Researcher: The target is a virion structural protein from Aurunvirus: MANTFRAFTKSSVGTSVATAYQVELGGASTKTAIVIGIALSNIHSSPINVDVQIDRPAVGTTAAPSDDVYLAKNIPIPSGSTLEIMAGQKLILEYNASATAGDKIVVTSDTASSLDVIVNALEITS

The starting antibody Fv, with its heavy (H:) and light (L:) chains each numbered sequentially, is: VH: QVQLVQSGAEVKKPGSSVKVSCKASGYTFTYYSINWVRQAPGQGLEWMGEIIPRRGKTYYNEKFKAKATITADKSTSTAYMELSSLRSEDTAVYYCARISAENPDGFDYWGQGTTVTVSS VL: DIQMTQSPSSLSASVGDRVTITCRASQDIRRYLNWYQQKPGKAPKLLIYYASSLQSGVPSRFSGSGSGTDFTFTISSLQPEDIATYFCQQSLTNSWTFGGGTKVEIK

The predicted pose of the binder on its target:
Amino acid sequence: MANTFRAFTKSSVGTSVATAYQVELGGASTKTAIVIGIALSNIHSSPINVDVQIDRPAVGTTAAPSDDVYLAKNIPIPSGSTLEIMAGQKLILEYNASATAGDKIVVTSDTASSLDVIVNALEITS
Amino acid sequence: QVQLVQSGAEVKKPGSSVKVSCKASGYTFTYYSINWVRQAPGQGLEWMGEIIPRRGKTYYNEKFKAKATITADKSTSTAYMELSSLRSEDTAVYYCARISAENPDGFDYWGQGTTVTVSS
Amino acid sequence: DIQMTQSPSSLSASVGDRVTITCRASQDIRRYLNWYQQKPGKAPKLLIYYASSLQSGVPSRFSGSGSGTDFTFTISSLQPEDIATYFCQQSLTNSWTFGGGTKVEIK
């Protein structure tokens, strides 16, 4: 068992959904992630609206990911501002062996080249 | 494999309308914005508009705002563009393309193009 | 809208030649500039993004450089299959605009 604090970054997110973090298989072992921070920075010259969503892998005949859960939906971020959305909360993300895929944090903006994201997580390898 | 497959060529008379389709496959349709780009014969590329299916939002180039109507059907993973009041200068190849999530807003996959010819 | 001025409008070169195309933006777009190749009768294909980053599967003879308002696209050794029109495109704003294109031909 290994416990590692790591930061994951995604830059210049635009109008298509980008993966800011995904739990991966740790070699032959699975991982659990405890997300302790998600910082969203508007790097554009105008206000932007941002979505942050948890995308869980489908298993079997499960419906499309359009039913995934939003951590933030259409939240405004002023130009030059950063928003921290975890506010002391912890989010647990897991690798799903049945789906052979891990949970994702996905992000998008209404504006081209407008959003930088930092995800801070504790990763636990079993 | 990511694919964008467009409807076939159209020959139209002035004053009529046309609706071009763009069916997406090989990826999660609601995760990517779809854009329409036109290319008049022997000319360069002009961006016409964008639809963001996840948000239900559509943005238009002001030049085409009165000409084009862009929509999407999430259940069939298909984007549409309807051109109204067709004139001869609307003769062009019309492409759909998606915005990449992997690089800053590059159009990473394109449809094969739909030729619309407007002649009397 | 951000205007993109591309030069030259056409050029002819021999196989093995170094080819250089320039693109100028009407305002500072930092490094938000992409390059596309369009072969006759085909849709454009993304080659370079973020001024200098090579799209996956694109040969290393293609390169890009620049920032701010002035950008350069280079083919280090022109091949017969590189006959195409090349376009730049700004990706700073949702009003995506393209350069006028550069037609590259073999002598």
């Amino acid at each position: 068992m290994a416990n590692t604090f790591r930061a994951f970054t995604k830059s210049s997110v635009g109008t298509s959904v980008a993966t800011a973090y995904q739990v991966e298989l740790g070699g032959a072992s699975t991982k659990t992630a405890i997300v302790i921070g998600i910082a969203l920075s508007n790097i554009h010259s105008s206000p932007i609206n941002v979505d942050v969503q948890i995308d869980r892998p489908a298993v079997g005949t499960t419906a499309a990911p359009s039913d995934d859960v939003y951590l933030a939906k259409n939240i405004p971020i002023p130009s030059g501002s950063t928003l921290e959305i975890m506010a002391g909360q912890k989010l647990i993300l897991e690798y799903n062996a049945s789906a052979t895929a891990g949970d994702k944090i996905v992000v998008t903006s209404d504006t081209a080249s407008s959003l930088d994201v930092i995800v801070n997580a504790l990763e636990i390898t079993s | 494999q990511v694919q964008l497959v467009q409807s076939g060529a159209e020959v139209k008379k002035p004053g009529s309308s046309v609706k071009v389709s763009c069916k997406a496959s090989g990826y999660t349709f609601t995760y990517y914005s779809i854009n329409w780009v036109r290319q008049a014969p022997g000319q360069g590329l002009e961006w016409m508009g964008e639809i963001i299916p996840r948000r239900g939002k559509t943005y238009y180039n002001e030049k085409f705002k009165a000409k084009a109507t862009i929509t999407a059907d999430k259940s069939t993973s298909t984007a549409y563009m309807e051109l109204s009041s067709l004139r001869s200068e609307d003769t062009a190849v019309y492409y759909c393309a998606r915005i990449s999530a992997e690089n800053p807003d590059g159009f990473d996959y394109w449809g094969q193009g739909t030729t619309v010819t407007v002649s009397s | 809208d951000i205007q993109m001025t591309q030069s030259p409008s056409s050029l002819s070169a021999s196989v093995g030649d170094r080819v250089t195309i320039t693109c100028r933006a009407s305002q500072d777009i930092r490094r938000y500039l992409n390059w596309y190749q369009q072969k006759p009768g085909k849709a454009p294909k993304l080659l370079i993004y973020y001024a200098s980053s090579l799209q996956s599967g694109v040969p290393s003879r293609f390169s890009g450089s620049g920032s701010g308002t002035d950008f350069t696209f280079t083919i280090s050794s022109l091949q017969p299959e590189d006959i195409a029109t090349y376009f730049c495109q700004q990706s700073l704003t949702n009003s995506w605009t393209f350069g006028g294109g550069t037609k590259v031909e073999i002598k």

Modeller: Every structure and every verdict on binding here is computed rather than measured.

Researcher: Is predicted binding worse or better with H:E50D and L:Y32L?

Modeller: Far worse. In the starting design, H:E50 hydrogen-bonds to and rests against target T15, while L:Y32 hydrogen-bonds to target S12 and touches S12 and S113. The mutant cannot be placed reliably on the target. Aspartate may fall short of T15, and leucine has no hydroxyl for S12, but their effects cannot be separated.

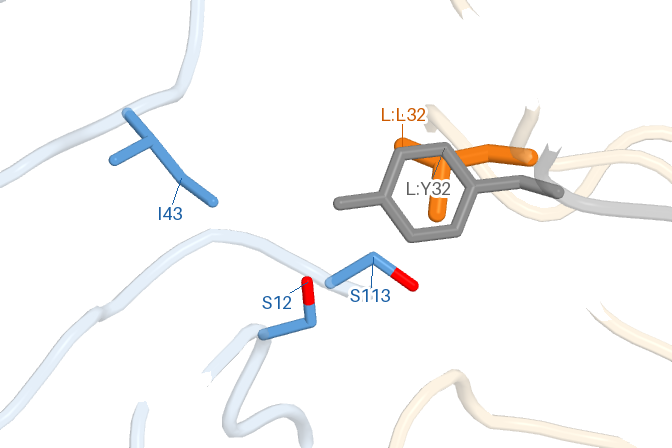
L:Y32L near target S12, I43 and S113, with the old side chain gray, the new one orange and target residues blue. Throughout, dashed lines are the polar contacts of just the one model drawn; the description keeps to bonds found in a majority of the models.

Researcher: Does H:A101G weaken or strengthen the modelled grip?

Modeller: It weakens it. H:A101, in CDR-H3, lies against target A18, and with glycine the binding arrangement is uncertain. Losing the methyl group probably removes that contact and may loosen the loop.

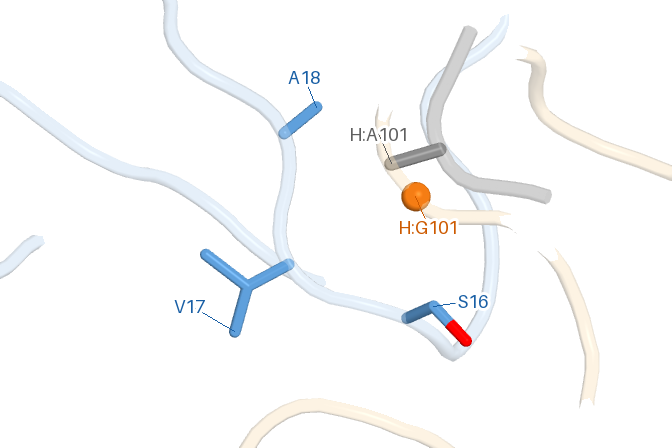
H:A101G beside target S16, V17 and A18.

Researcher: Would H:I52M with L:T93S be a step backward?

Modeller: Yes, predicted binding worsens greatly. H:I52 sits against target T15, whereas L:T93 only grazes target A112. The longer, more flexible methionine may fit poorly at T15, though with two mutations and no dependable structure that is a guess.

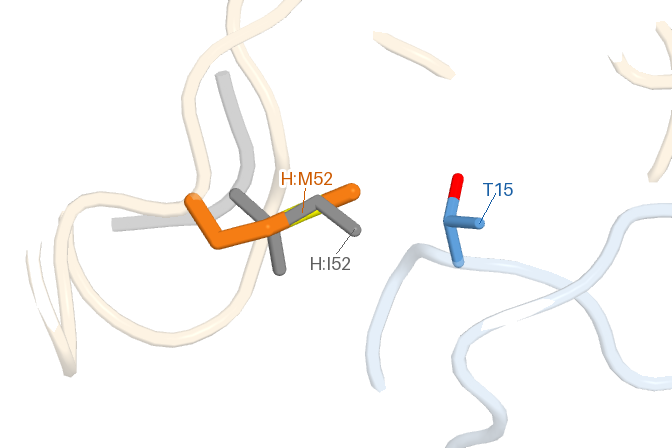
H:I52M by target T15, with the mutant overlaid on the earlier design's pose.

Researcher: Is binding expected to be worse or better with H:R55F and H:I99L?

Modeller: Better, so both are kept in the best design so far. In CDR-H2, H:R55 forms a salt bridge with target D51, hydrogen-bonds to N74 and the N49 backbone, and touches D110. Phenylalanine trades the polar bonds for broad packing across target N49, V50, D51, T108, S109 and D110, and its neighbours H:I52, H:R54 and H:K57 gain contacts too. This largely polar surface seems to suit a flat ring.

H:L99 keeps the backbone hydrogen bond to target S16 but loses isoleucine's packing there, and H:D105 lets go of target A112 and S113. Neither mutation can take sole credit.

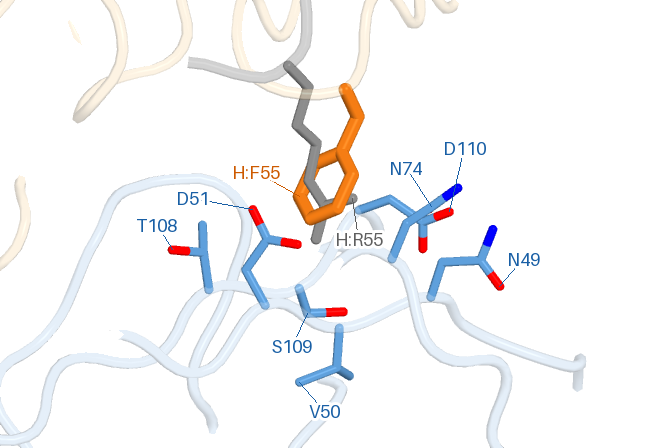
H:R55F among target N49, V50, D51, N74, T108, S109 and D110.

Researcher: Does H:N103K weaken or strengthen that design's grip?

Modeller: It weakens the predicted grip. H:N103 touches target K10 and S12 and hydrogen-bonds to the S11 backbone. Lysine finds no lasting partner, perhaps because target K10 repels its positive charge. New contacts elsewhere with target A112 and S113 do not compensate.

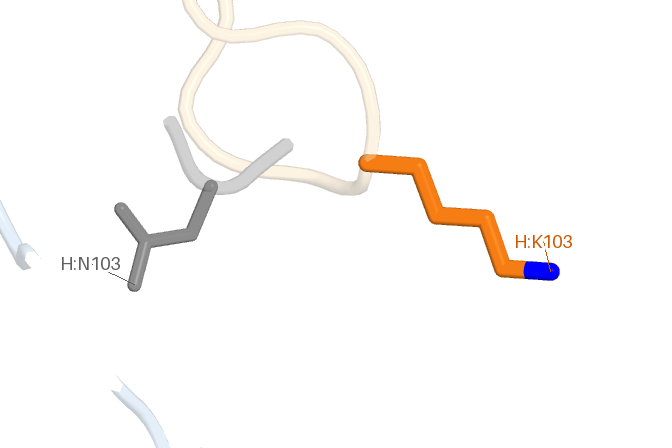
H:N103K, with the old binder overlaid on the new pose and no target residue near enough to draw.

Researcher: Would H:F55W be a step backward?

Modeller: Yes, a large one for modelled binding. Tryptophan adds a hydrogen bond to target D51 and still touches D51, S109 and D110, but gives up N49, V50 and T108. H:K57 also stops packing against target D110. The bulkier ring apparently cannot settle where phenylalanine does.

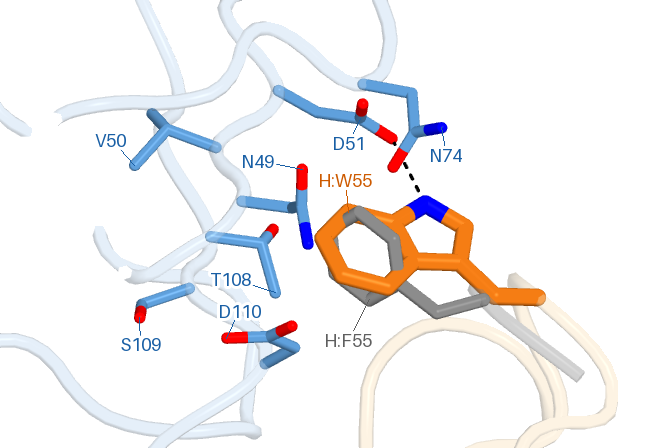
H:F55W among target N49, V50, D51, T108, S109 and D110.

Researcher: Is predicted binding worse or better with H:R54Y and L:L92Y?

Modeller: Worse. H:R54 has a salt bridge with target D51, hydrogen bonds to Q53 and Y70, and packing against D51 and T108. Tyrosine retains the Q53 bond and leans on V17 and Q53. L:L92 only brushes target S113, whereas L:Y92 hydrogen-bonds to target H44 and S45. Although H:K57 takes over a salt bridge to D51, H:S33 loses target T15, and the losses seem to outweigh the gains.

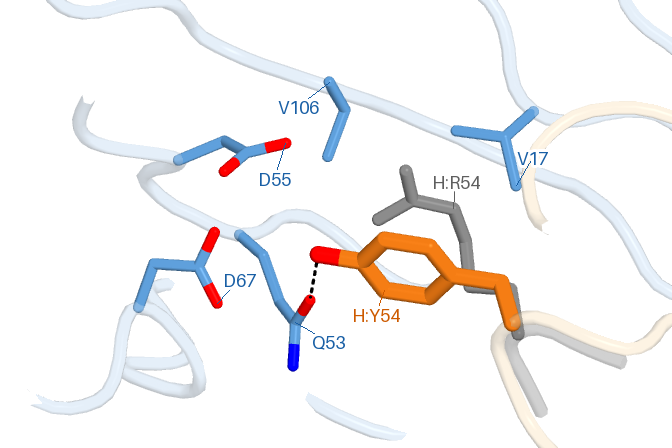
H:R54Y near target V17, Q53, D55, D67 and V106, with the old binder overlaid on the new pose.

Researcher: Do H:Y31H and H:F55R weaken or strengthen the computed grip?

Modeller: They weaken it sharply, leaving no trustworthy placement. H:Y31, in CDR-H1, pairs backbone to backbone with target V17, lies against V17 and D55, and hydrogen-bonds to D55. Histidine may be too short to reach D55, while returning to arginine presumably sacrifices the broad packing of H:F55.

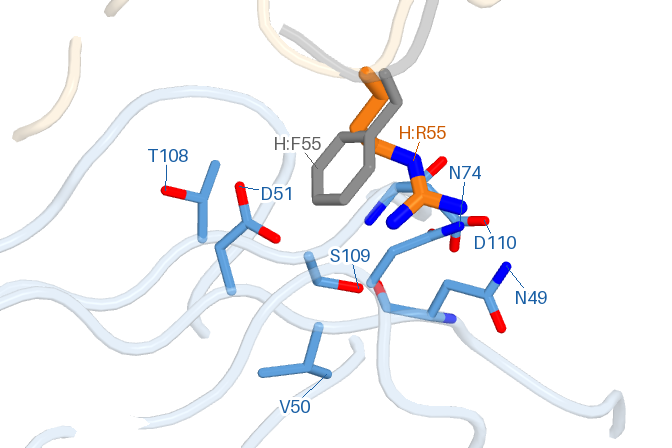
H:F55R near target N49, V50, D51 and T108 to D110, with the mutant overlaid on the earlier design's pose.

Researcher: Would H:L99E with L:L92P be a step backward?

Modeller: Yes, predicted binding worsens. H:E99 keeps the backbone bond to target S16 and adds a hydrogen bond to T15, while L:P92 turns a faint touch on target S113 into a backbone bond. However, L:S91 loses its own bond to S113, and L:W96 leaves target A112. Burying a charge or stiffening CDR-L3 could be costly, but the contacts alone do not explain the result.

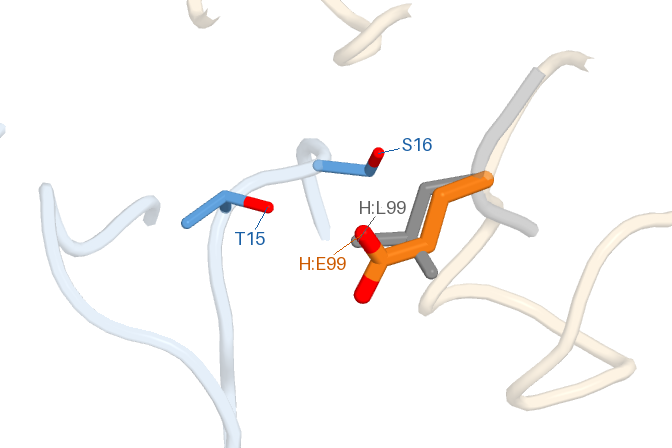
H:L99E beside target T15 and S16.

Researcher: Is modelled binding worse or better with H:S33T and H:A101R?

Modeller: Far worse. H:S33 touches and hydrogen-bonds to target T15 and has a backbone bond to S16, while H:A101 skims target S16, V17 and A18. No reliable complex emerges for the mutant. Both mutations add bulk close to this stretch, so crowding is plausible.

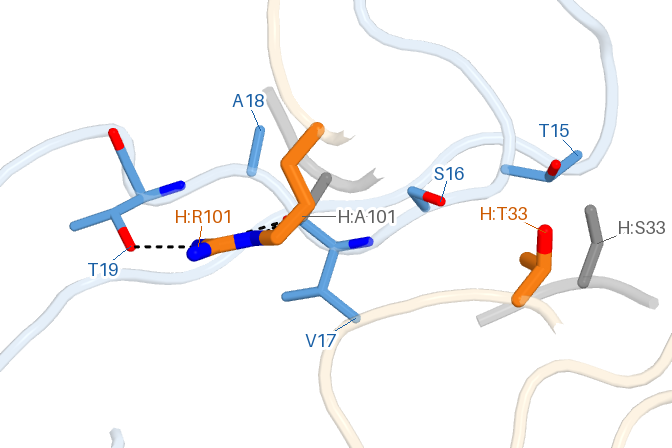
H:A101R and H:S33T along target T15 to T19.

Researcher: Does H:Y32I weaken or strengthen the grip?

Modeller: It is predicted to weaken it greatly. Tyrosine and isoleucine both rest against target S16. Elsewhere, H:S33 loses its packing against target T15, and L:N94 gains a bond to the target A112 backbone. These small shifts do not explain so large a drop; the ring may help support CDR-H1.

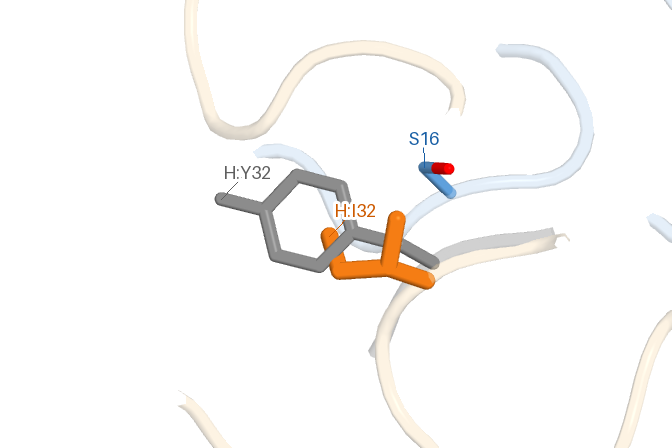
H:Y32I next to target S16.

Researcher: Would H:Y31L with L:Y32G be a step backward?

Modeller: Yes, computed binding worsens. H:L31 preserves the backbone bond and packing with target V17 but loses D55. L:G32 gives up tyrosine's hydrogen bond and packing with target S12. The bonds from H:R54 to target Y70 and from L:S91 to target S113 also disappear. Losing either tyrosine could contribute.

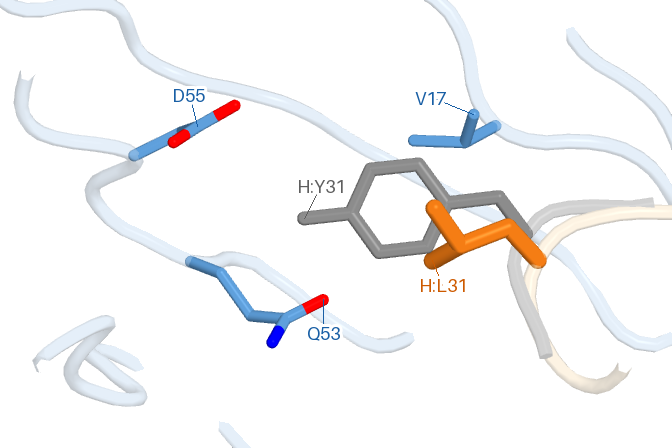
H:Y31L near target V17, Q53 and D55.

Researcher: Is predicted binding worse or better with H:E102D?

Modeller: Better, and it joins H:R55F and H:I99L in the best design so far. H:E102 has no stable contact, whereas aspartate forms a salt bridge with target K10, nestles against A18 and T19, and hydrogen-bonds to both the backbone and side chain of T19. The charge is unchanged, so the shorter side chain probably positions it better. The gain comes despite lost contacts from H:Y32 to target S16, and lost hydrogen bonds from H:S33 to target T15 and H:R54 to target Y70.

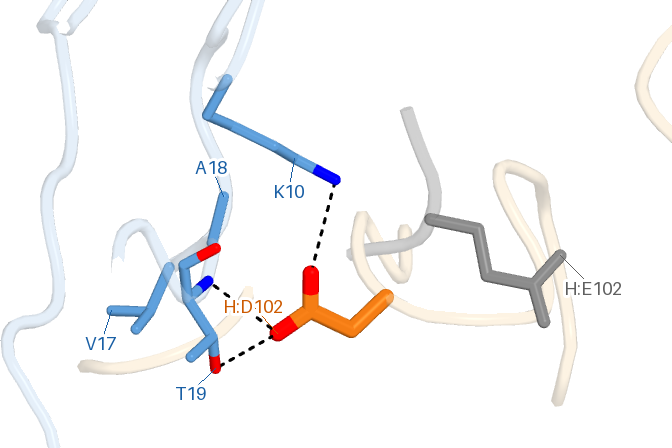
H:E102D with target K10, V17, A18 and T19.

Researcher: Do H:R54Y and H:D102I weaken or strengthen the modelled grip?

Modeller: They weaken it severely, and the binder's position becomes uncertain. H:R54 pairs with target D51 and H:D102 with target K10, and neither replacement can form a salt bridge. Isoleucine's side chain also cannot hydrogen-bond to target T19. Removing both charged anchors is a likely cause.

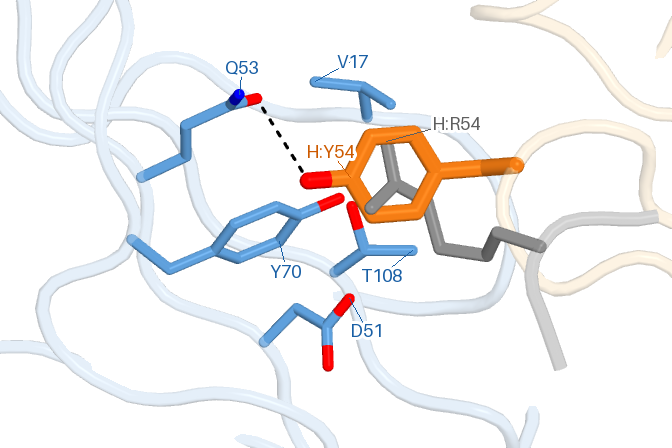
H:R54Y near target V17, D51, Q53, Y70 and T108.

Researcher: Would H:S33R with H:F55L be a step backward?

Modeller: Yes, predicted binding is far worse, with no credible bound structure. Arginine may not fit where the small H:S33 meets target T15 and S16. Leucine is hydrophobic but lacks the flat face that H:F55 lays across target N49 to D51 and T108 to D110. Either or both could be responsible.

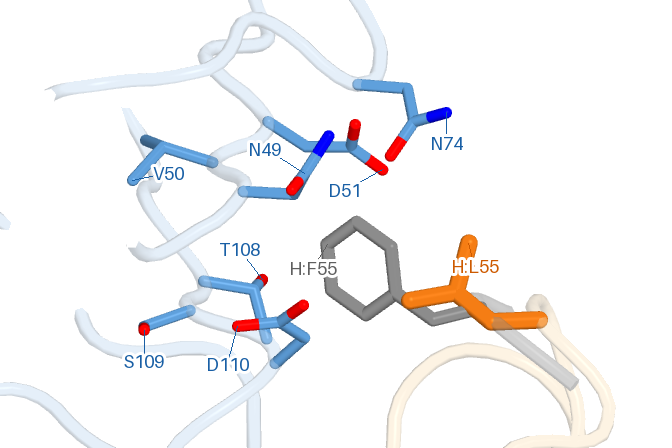
H:F55L near target N49 to D51, N74 and T108 to D110, with the mutant overlaid on the earlier design's pose.

Researcher: Is binding expected to be worse or better with H:Y31L and H:Y32F?

Modeller: Worse. H:L31 again holds target V17 and loses D55. H:F32 presses against target S16 and V17, where tyrosine only grazes S16. H:L99 and H:A101 gain contacts with target S16 and K10 respectively, while H:I52 loses target D110. Both mutants with H:L31 lack the D55 bond, which suggests that it matters, though neither isolates it.

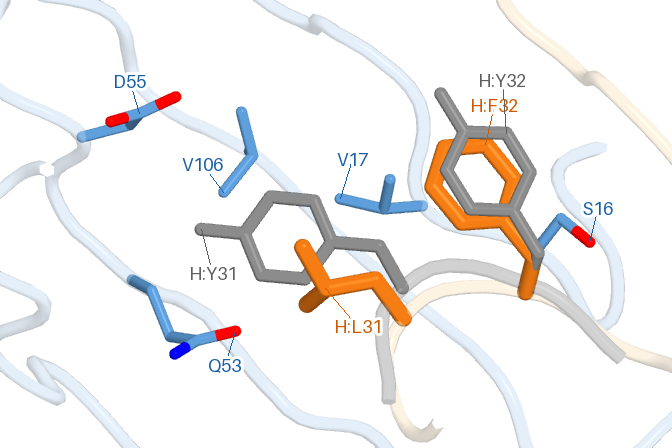
H:Y31L and H:Y32F near target S16, V17, Q53, D55 and V106.

Researcher: Do H:N103D and L:W96S weaken or strengthen the predicted grip?

Modeller: They strengthen it, and both are kept. Neither position holds a steady contact in the best design so far or in the mutant, so the effect looks indirect. H:Y59 gains a hydrogen bond to target T111, L:Y32 gains packing against target S12, and L:N94 bonds to the target A112 backbone. Aspartate may suit the charge of target K10, or serine may let the loops settle, but their shares are unknown.

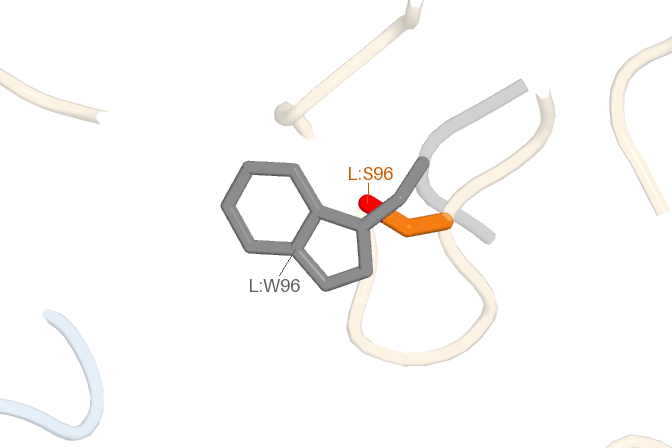
L:W96S, with no target residue near enough to draw.

Researcher: Which design is best overall?

Modeller: The one carrying H:R55F, H:I99L, H:E102D, H:N103D and L:W96S. It is predicted to bind far better than the start, with a confidently modelled interface: VH: QVQLVQSGAEVKKPGSSVKVSCKASGYTFTYYSINWVRQAPGQGLEWMGEIIPRFGKTYYNEKFKAKATITADKSTSTAYMELSSLRSEDTAVYYCARLSADDPDGFDYWGQGTTVTVSS VL: DIQMTQSPSSLSASVGDRVTITCRASQDIRRYLNWYQQKPGKAPKLLIYYASSLQSGVPSRFSGSGSGTDFTFTISSLQPEDIATYFCQQSLTNSSTFGGGTKVEIK

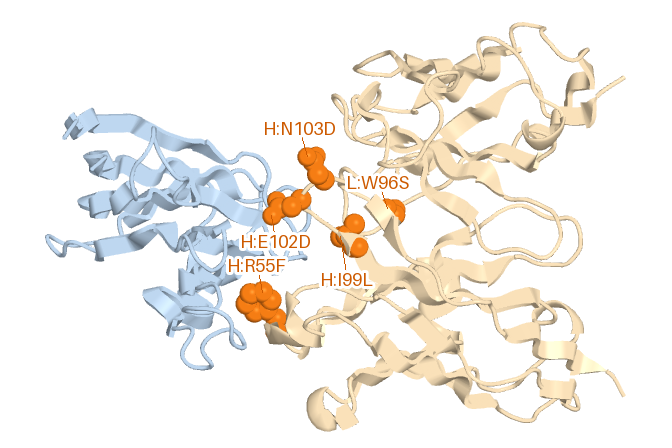
The whole final complex, with the target pale blue, the binder pale orange and side chains that differ from the start as orange spheres.

Researcher: What does this target want from a binder?

Modeller: The predictions favor an interface carried mainly by the heavy chain. The clearest preferences are phenylalanine at H:55, covering target N49 to D51 and T108 to D110, and a short acidic side chain at H:102, meeting target K10 and T19. Single mutations also support tyrosine over isoleucine at H:32 and alanine over glycine at H:101.

Paired mutations suggest, less firmly, keeping H:Y31 for target V17 and D55, H:R54 for target D51 and Q53, H:E50 and H:I52 for target T15, a small H:S33 by target S16, and L:Y32 for target S12. H:D103 and L:S96 are favored together.

The predictions disfavor tryptophan at H:55, lysine at H:103 and, probably, added bulk at H:33 and H:101 or loss of the salt bridges at H:54 and H:102. They tend to reward side chains of a fitting length and shape, and an extra hydrogen bond need not repay lost packing.